# Shaping a minibinder for a bacterial Rrf2 family transcriptional regulator

The target, an Rrf2 family transcriptional regulator: MTTSTRFAVAVHILTGLAVHENVPLTSEIISRSASTNPSVIRRIMSTLNEAGFSHSQLGKGGGALLAKPADQITLLDVFRAVETASIFALHRTAPDVGCAIGKYIQPILQEKMDIATAALELELSKVTIADIAAQIEESGRVCPDLIASLNKTRV

The starting minibinder, 94 residues long: PSLYVIIFVRRSIRYVKSVPRRERELIERVREALRRSGGGRRARAAAELRIADIRETARRKILGRARRVAKVVAEEGEPEIAREILRIALEIVS

The site on the target centres on a largely helical stretch from Leu122 to Arg141, joined by Val19, Glu21, Asp71 and Thr74. All the structures and binding effects described here are computed predictions, not laboratory measurements.

Each mutant is made from the parent sequence, the best design up to that point, and compared with it. Mutations always refer to the binder, which at the outset cannot be placed reliably on the target.

## Along the binder's first helix

What does Y15F do? It removes the hydroxyl from binder Tyr15, which has no assignable partner in the starting design.

Prediction: The mutant scores below the parent sequence, so Tyr15 stays. Neither version docks convincingly, leaving no contacts to explain the difference.

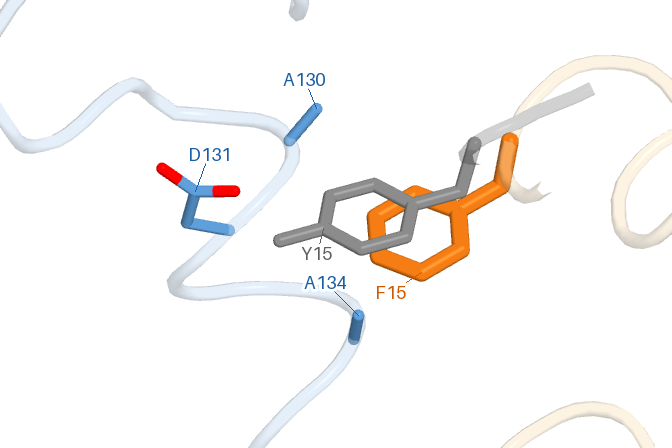
Y15F beside target Ala130, Asp131 and Ala134, with the old side chain gray, the new one orange and target residues blue. The close-ups each come from a single predicted structure, whose polar contacts are dashed; only those that persist from model to model count as bonds in the text.

Binder Arg11 also has no defined contact. What happens when R11E reverses its charge?

Prediction: R11E is predicted to weaken binding and is dropped. The binder remains unplaced, though an added carboxylate plausibly suits this acid-rich site poorly.

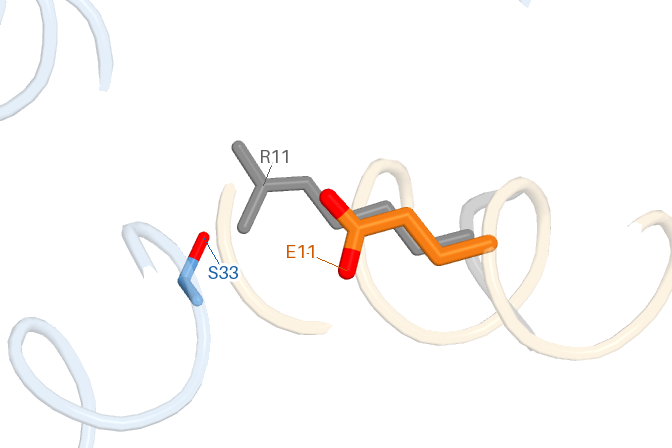
R11E, shown with target Ser33.

How does the design respond to L26A, which trims binder Leu26, likewise without a known partner, to a methyl group?

Prediction: It scores below the parent sequence, and Leu26 is retained. No dependable binding mode emerges, so the cause is unclear.

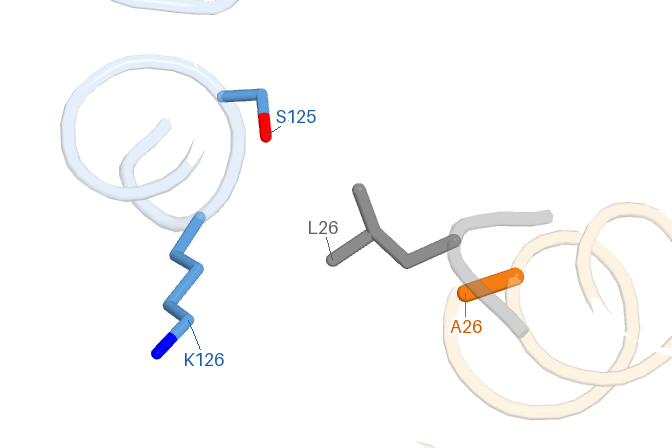
L26A near target Ser125 and Lys126.

What if R11K replaces the unpartnered binder Arg11 with another positive side chain?

Prediction: The modelled interface improves, and this mutant becomes the parent sequence. The binder now takes up a defined position, with Lys11 forming a salt bridge to target Glu137 and a hydrogen bond to the backbone of target Val19. Arginine carries the same charge, so lysine's compact amino group may simply fit between these partners better than a broad guanidinium group.

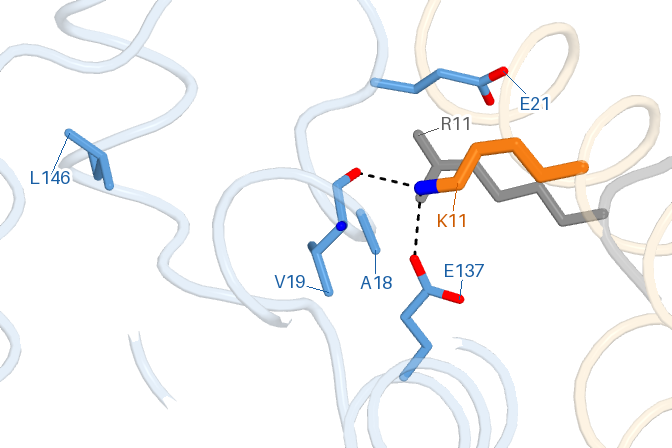
R11K among target Ala18, Val19, Glu21, Glu137 and Leu146.

In this arrangement, binder Arg21 forms a salt bridge with target Asp71. What does the same exchange, R21K, do here?

Prediction: The score is essentially unchanged, and the parent sequence keeps Arg21. Lys21 holds no lasting contact with the target, which suggests that this salt bridge contributes little.

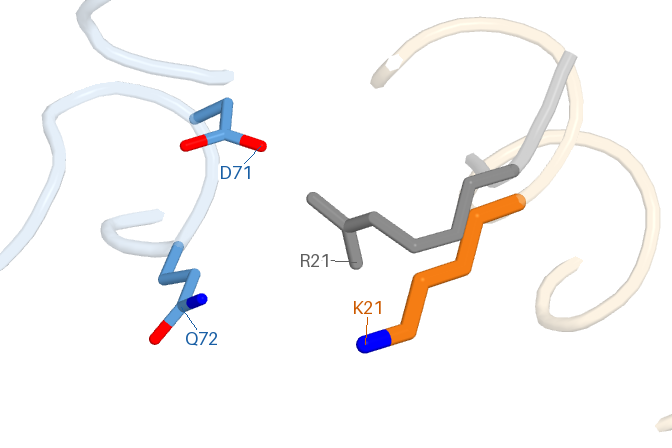
R21K beside target Asp71 and Gln72.

## Around target Glu137 and Glu138

On the binder's second helix, Glu56 has no regular partner, while Arg65 lies against target Glu137, pairs with its charge and uses its own backbone to hydrogen-bond to target Glu138. What follows from E56R and R65S together?

Prediction: The pair is predicted to strengthen binding, and both mutations are carried forward. Ser65 hydrogen-bonds to target Glu138, Arg56 finds no regular partner, and the binder shifts. Its Phe8 now touches target Glu138, its Arg68 forms a salt bridge with that residue, and its Lys61 hydrogen-bonds to the backbone of target Lys126. In exchange, binder Arg22 and Arg29 lose hydrogen bonds to target Ser125, and binder Leu26 leaves target Lys126. A small serine may permit this reseating, and the charge reversal at 56 may suit the acidic site, but their effects cannot be separated.

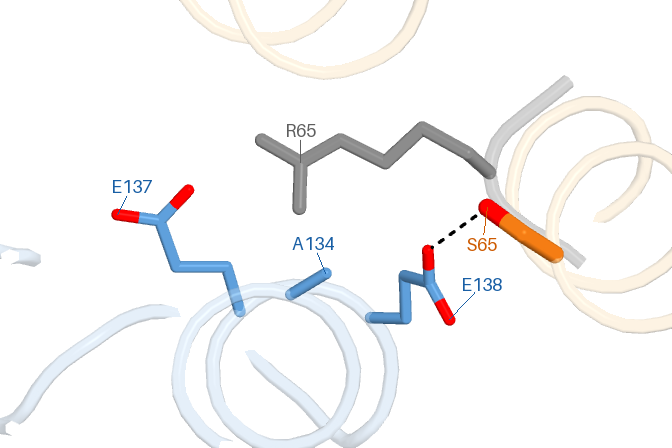
R65S with target Ala134, Glu137 and Glu138.

Binder Arg68 now rests against target Glu138 and forms a salt bridge with it. How does R68N, a change to a shorter, neutral amide, fare?

Prediction: The mutant scores far below the parent sequence and is discarded. The binder no longer docks reliably, probably because asparagine has neither the reach nor the charge to replace that pairing.

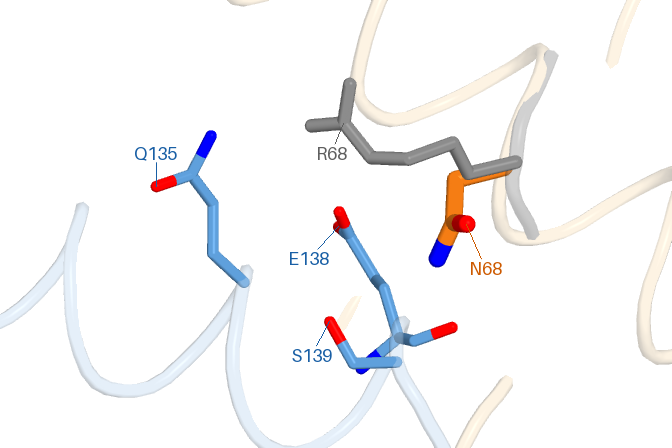
R68N near target Gln135, Glu138 and Ser139.

Binder Lys11 links target Glu137 and the backbone of target Val19. What is the effect of an aromatic ring there, through K11Y?

Prediction: The modelled interface deteriorates sharply, so Lys11 stays. No trustworthy placement survives. Tyrosine is bulky and uncharged, and the variants at this position together suggest a need for a slim, positive side chain.

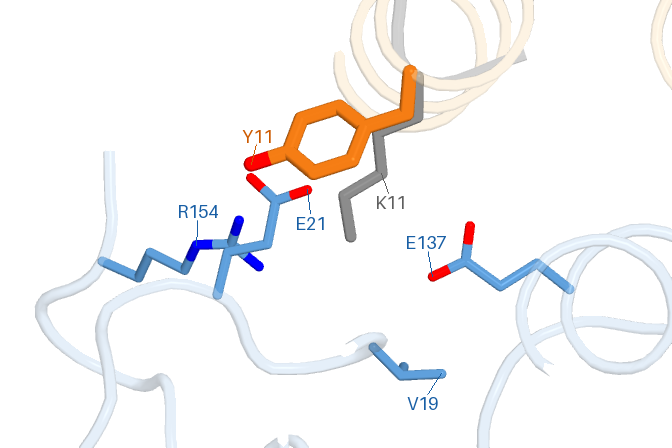
K11Y with target Val19, Glu21, Glu137 and Arg154.

## Across the contact faces of both helices

Binder Arg14 forms a salt bridge with target Glu21. Its neighbour Tyr15 lies across target Ala130, Asp131 and Ala134 and hydrogen-bonds to the aspartate. What comes of combining R14E and Y15R?

Prediction: Together they are predicted to weaken binding greatly, and neither is kept. The binder's position becomes uncertain. Glu14 may repel target Glu21, and Arg15 may cover the target's alanines less well than a ring does; either change could be responsible.

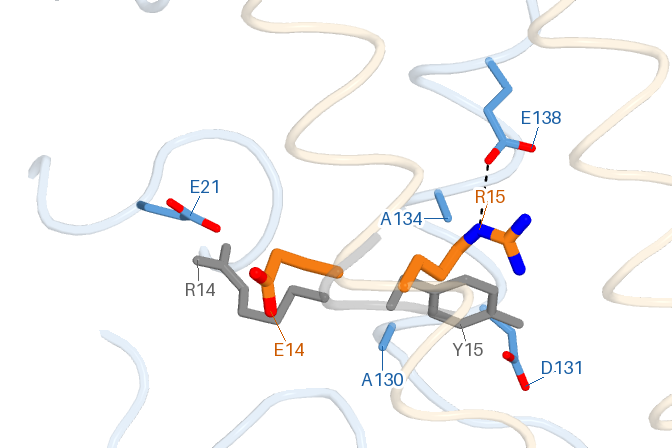
Y15R and R14E with target Glu21, Ala130, Asp131, Ala134 and Glu138.

On the second helix, binder Val69 contacts target Glu138, and binder Glu76 forms a salt bridge with target Arg141. What do V69I and E76Q do as a pair?

Prediction: This mutant scores far below the parent sequence, loses its defined placement and is set aside. Isoleucine could crowd a close contact, while glutamine removes the charge that pairs with target Arg141. The result does not tell these possibilities apart.

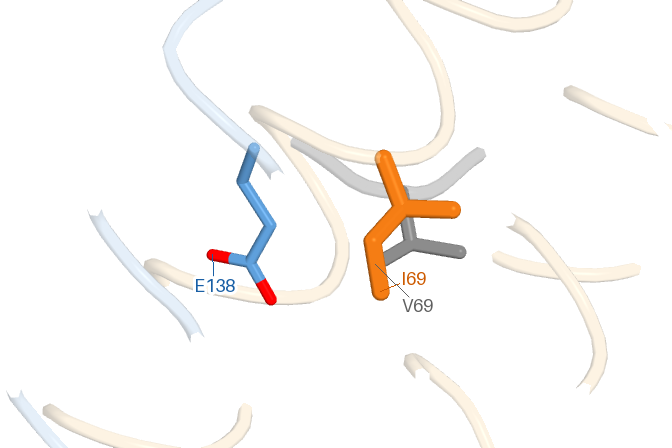
V69I beside target Glu138.

Binder Arg14 pairs with target Glu21, and binder Ser18 only grazes target Asp71. What happens with R14K plus S18R, which shorten one positive side chain and add another?

Prediction: A large deterioration of the modelled interface leaves the parent sequence as it is. The mutant has no credible docking position. Lysine might fall short of target Glu21, or arginine might be too large at 18; extra positive charge is evidently not enough in itself.

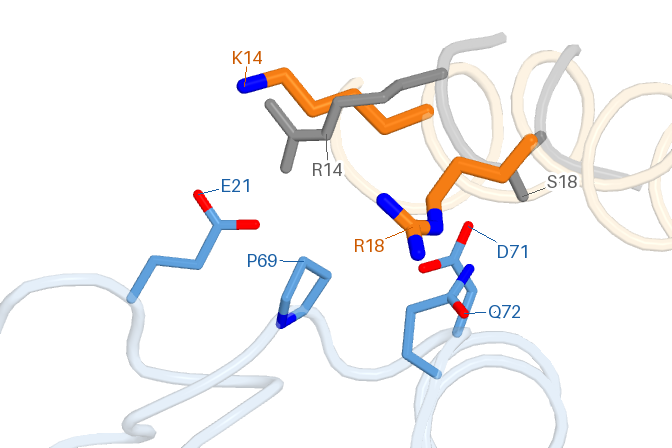
R14K and S18R with target Glu21, Pro69, Asp71 and Gln72.

Binder Val72 just reaches target Glu138. What difference does the extra carbon of V72I make?

Prediction: The mutant scores above the parent sequence and takes its place. Ile72 sits against target Glu138, probably filling a small gap. Although glutamate ends in a charge, its stem offers nonpolar surface for such a contact.

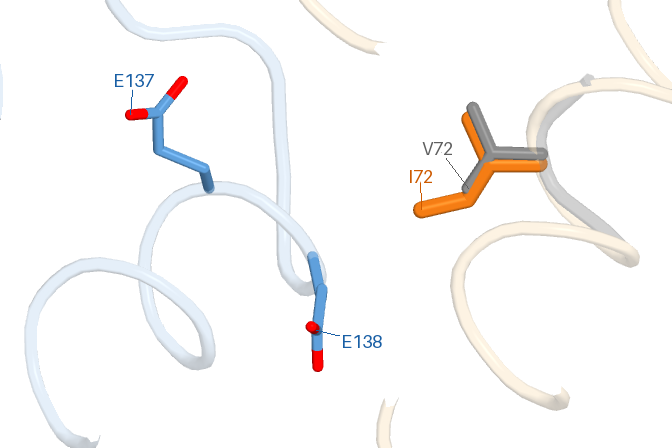
V72I beside target Glu137 and Glu138.

## The Glu138 patch and positions away from it

The ring of binder Phe8 leans on target Glu137 and Glu138. How does F8L, which substitutes a smaller hydrophobic side chain, compare?

Prediction: F8L is predicted to weaken binding substantially and is not adopted here. The binder cannot be positioned with any certainty. Reduced contact with the two glutamates may be the cause, at least in this sequence background.

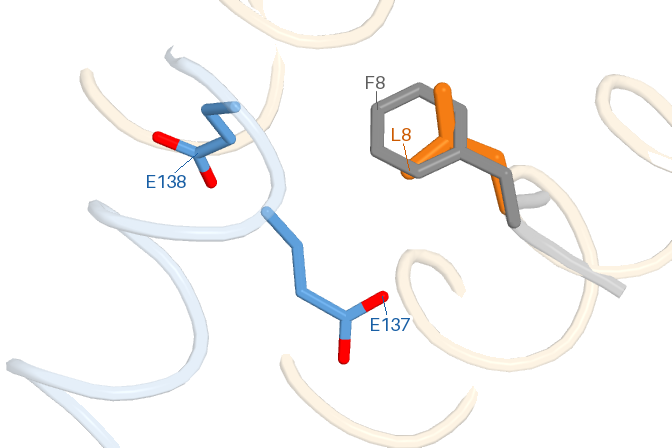
F8L near target Glu137 and Glu138.

Binder Arg10 makes no persistent contact with the target. What does R10A do?

Prediction: The mutant falls far below the parent sequence and no longer docks dependably, so Arg10 remains. Direct contacts do not explain this, though an effect on overall charge or on the binder's own structure is possible.

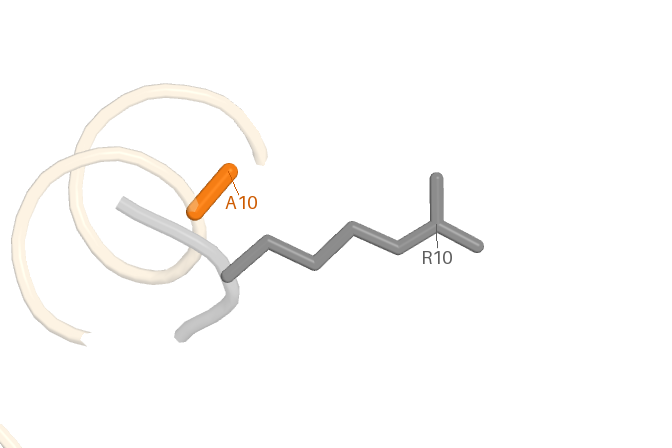
R10A, with no target residue near enough to draw.

Binder Ser65 hydrogen-bonds to target Glu138, while binder Arg68 lies along that glutamate and pairs with its charge. What results from S65D with R68Q?

Prediction: The modelled interface deteriorates severely, and both mutations are rejected. No reliable complex remains. Adding an acid beside target Glu138 while removing its positive partner is likely unfavorable, in keeping with R68N, although the share of S65D is unknown.

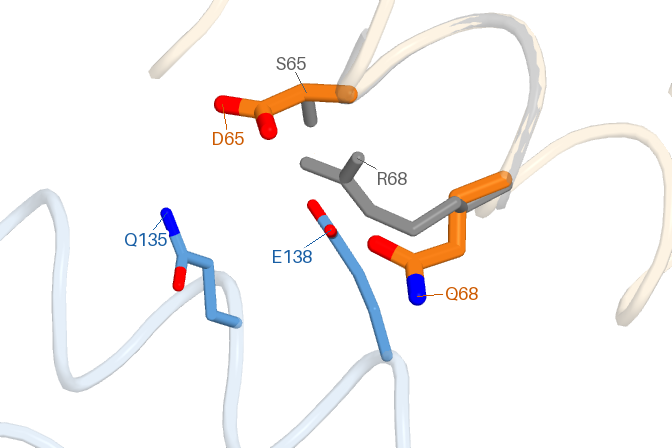
R68Q and S65D with target Gln135 and Glu138.

Neither binder Arg10 nor Ile88, on the binder's third helix, regularly meets the target. What if R10A is combined with I88V?

Prediction: This mutant also scores far below the parent sequence, has no settled position and is dropped. R10A alone does much the same, so I88V brings no evident rescue, and the contacts again give no explanation.

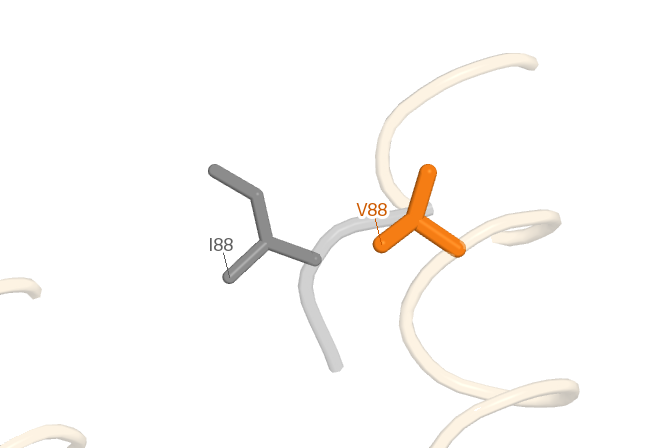
I88V, with no target residue close enough to show.

Binder Phe8 contacts target Glu137 and Glu138, whereas binder Pro20 and Lys71 have no stable partners on the target. How do F8L, P20A and K71R behave together?

Prediction: The combination is predicted to strengthen binding, and all three are kept. Leu8 only brushes the two glutamates, while Ala20 and Arg71 make no lasting target contact. Elsewhere, binder Ser18, Arg22 and Arg68 settle against target Asp71, Thr128 and Gln135, respectively, and binder Lys11 loses its hydrogen bond to target Val19. Since F8L alone scores far below the same parent sequence, one or both companions apparently change its effect. Proline disrupts helical hydrogen bonding, so P20A may let the first helix sit differently, but no mutant isolates it.

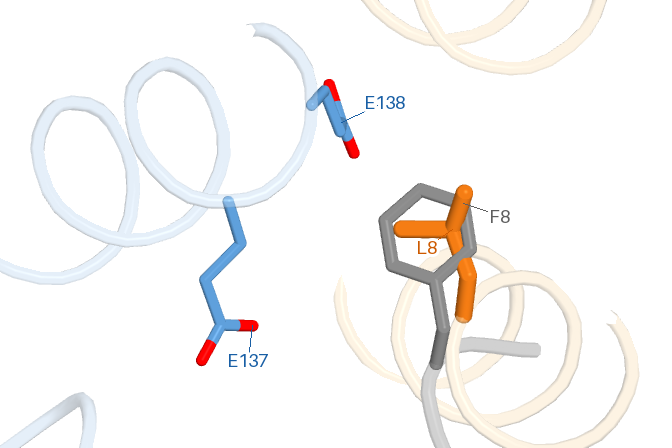
F8L shown with target Glu137 and Glu138.

## The interface as a whole

This triple mutant is the best design overall, scoring far above the start with a confidently modelled interface. It carries F8L, R11K, P20A, E56R, R65S, K71R and V72I.

The final sequence: PSLYVIILVRKSIRYVKSVARRERELIERVREALRRSGGGRRARAAAELRIADIRRTARRKILGSARRVARIVAEEGEPEIAREILRIALEIVS

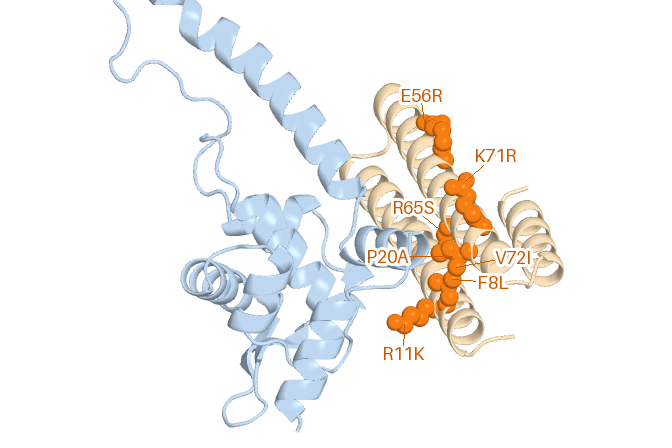
The final complex, with the target pale blue, the binder pale orange and side chains that differ from the start as orange spheres.

The predictions favor a binder that meets the target's acids with well-placed positive side chains on two helices. On the first, that means Lys11 for target Glu137 and Arg14 for target Glu21, beside a Tyr15 that covers target Ala130 and Ala134 and hydrogen-bonds to target Asp131. The preference for lysine at 11 is well supported, whereas the case for Arg14 rests on double mutants.

On the second helix, the favored design surrounds target Glu138 with a small polar Ser65, a long positive Arg68, and nonpolar Val69 and Ile72. Binder Lys61 pairs with target Asp131, while binder Asp53 and Glu76 answer the target's basic Lys126 and Arg141, the latter also touched by binder Tyr4.

The predictions argue against an acidic or aromatic residue at binder position 11, a neutral amide at 68, the loss of tyrosine at 15, and alanine at 10, even though Arg10 has no steady partner on the target. They favor leucine at 8 only in the company of P20A and K71R, and not as a change on its own.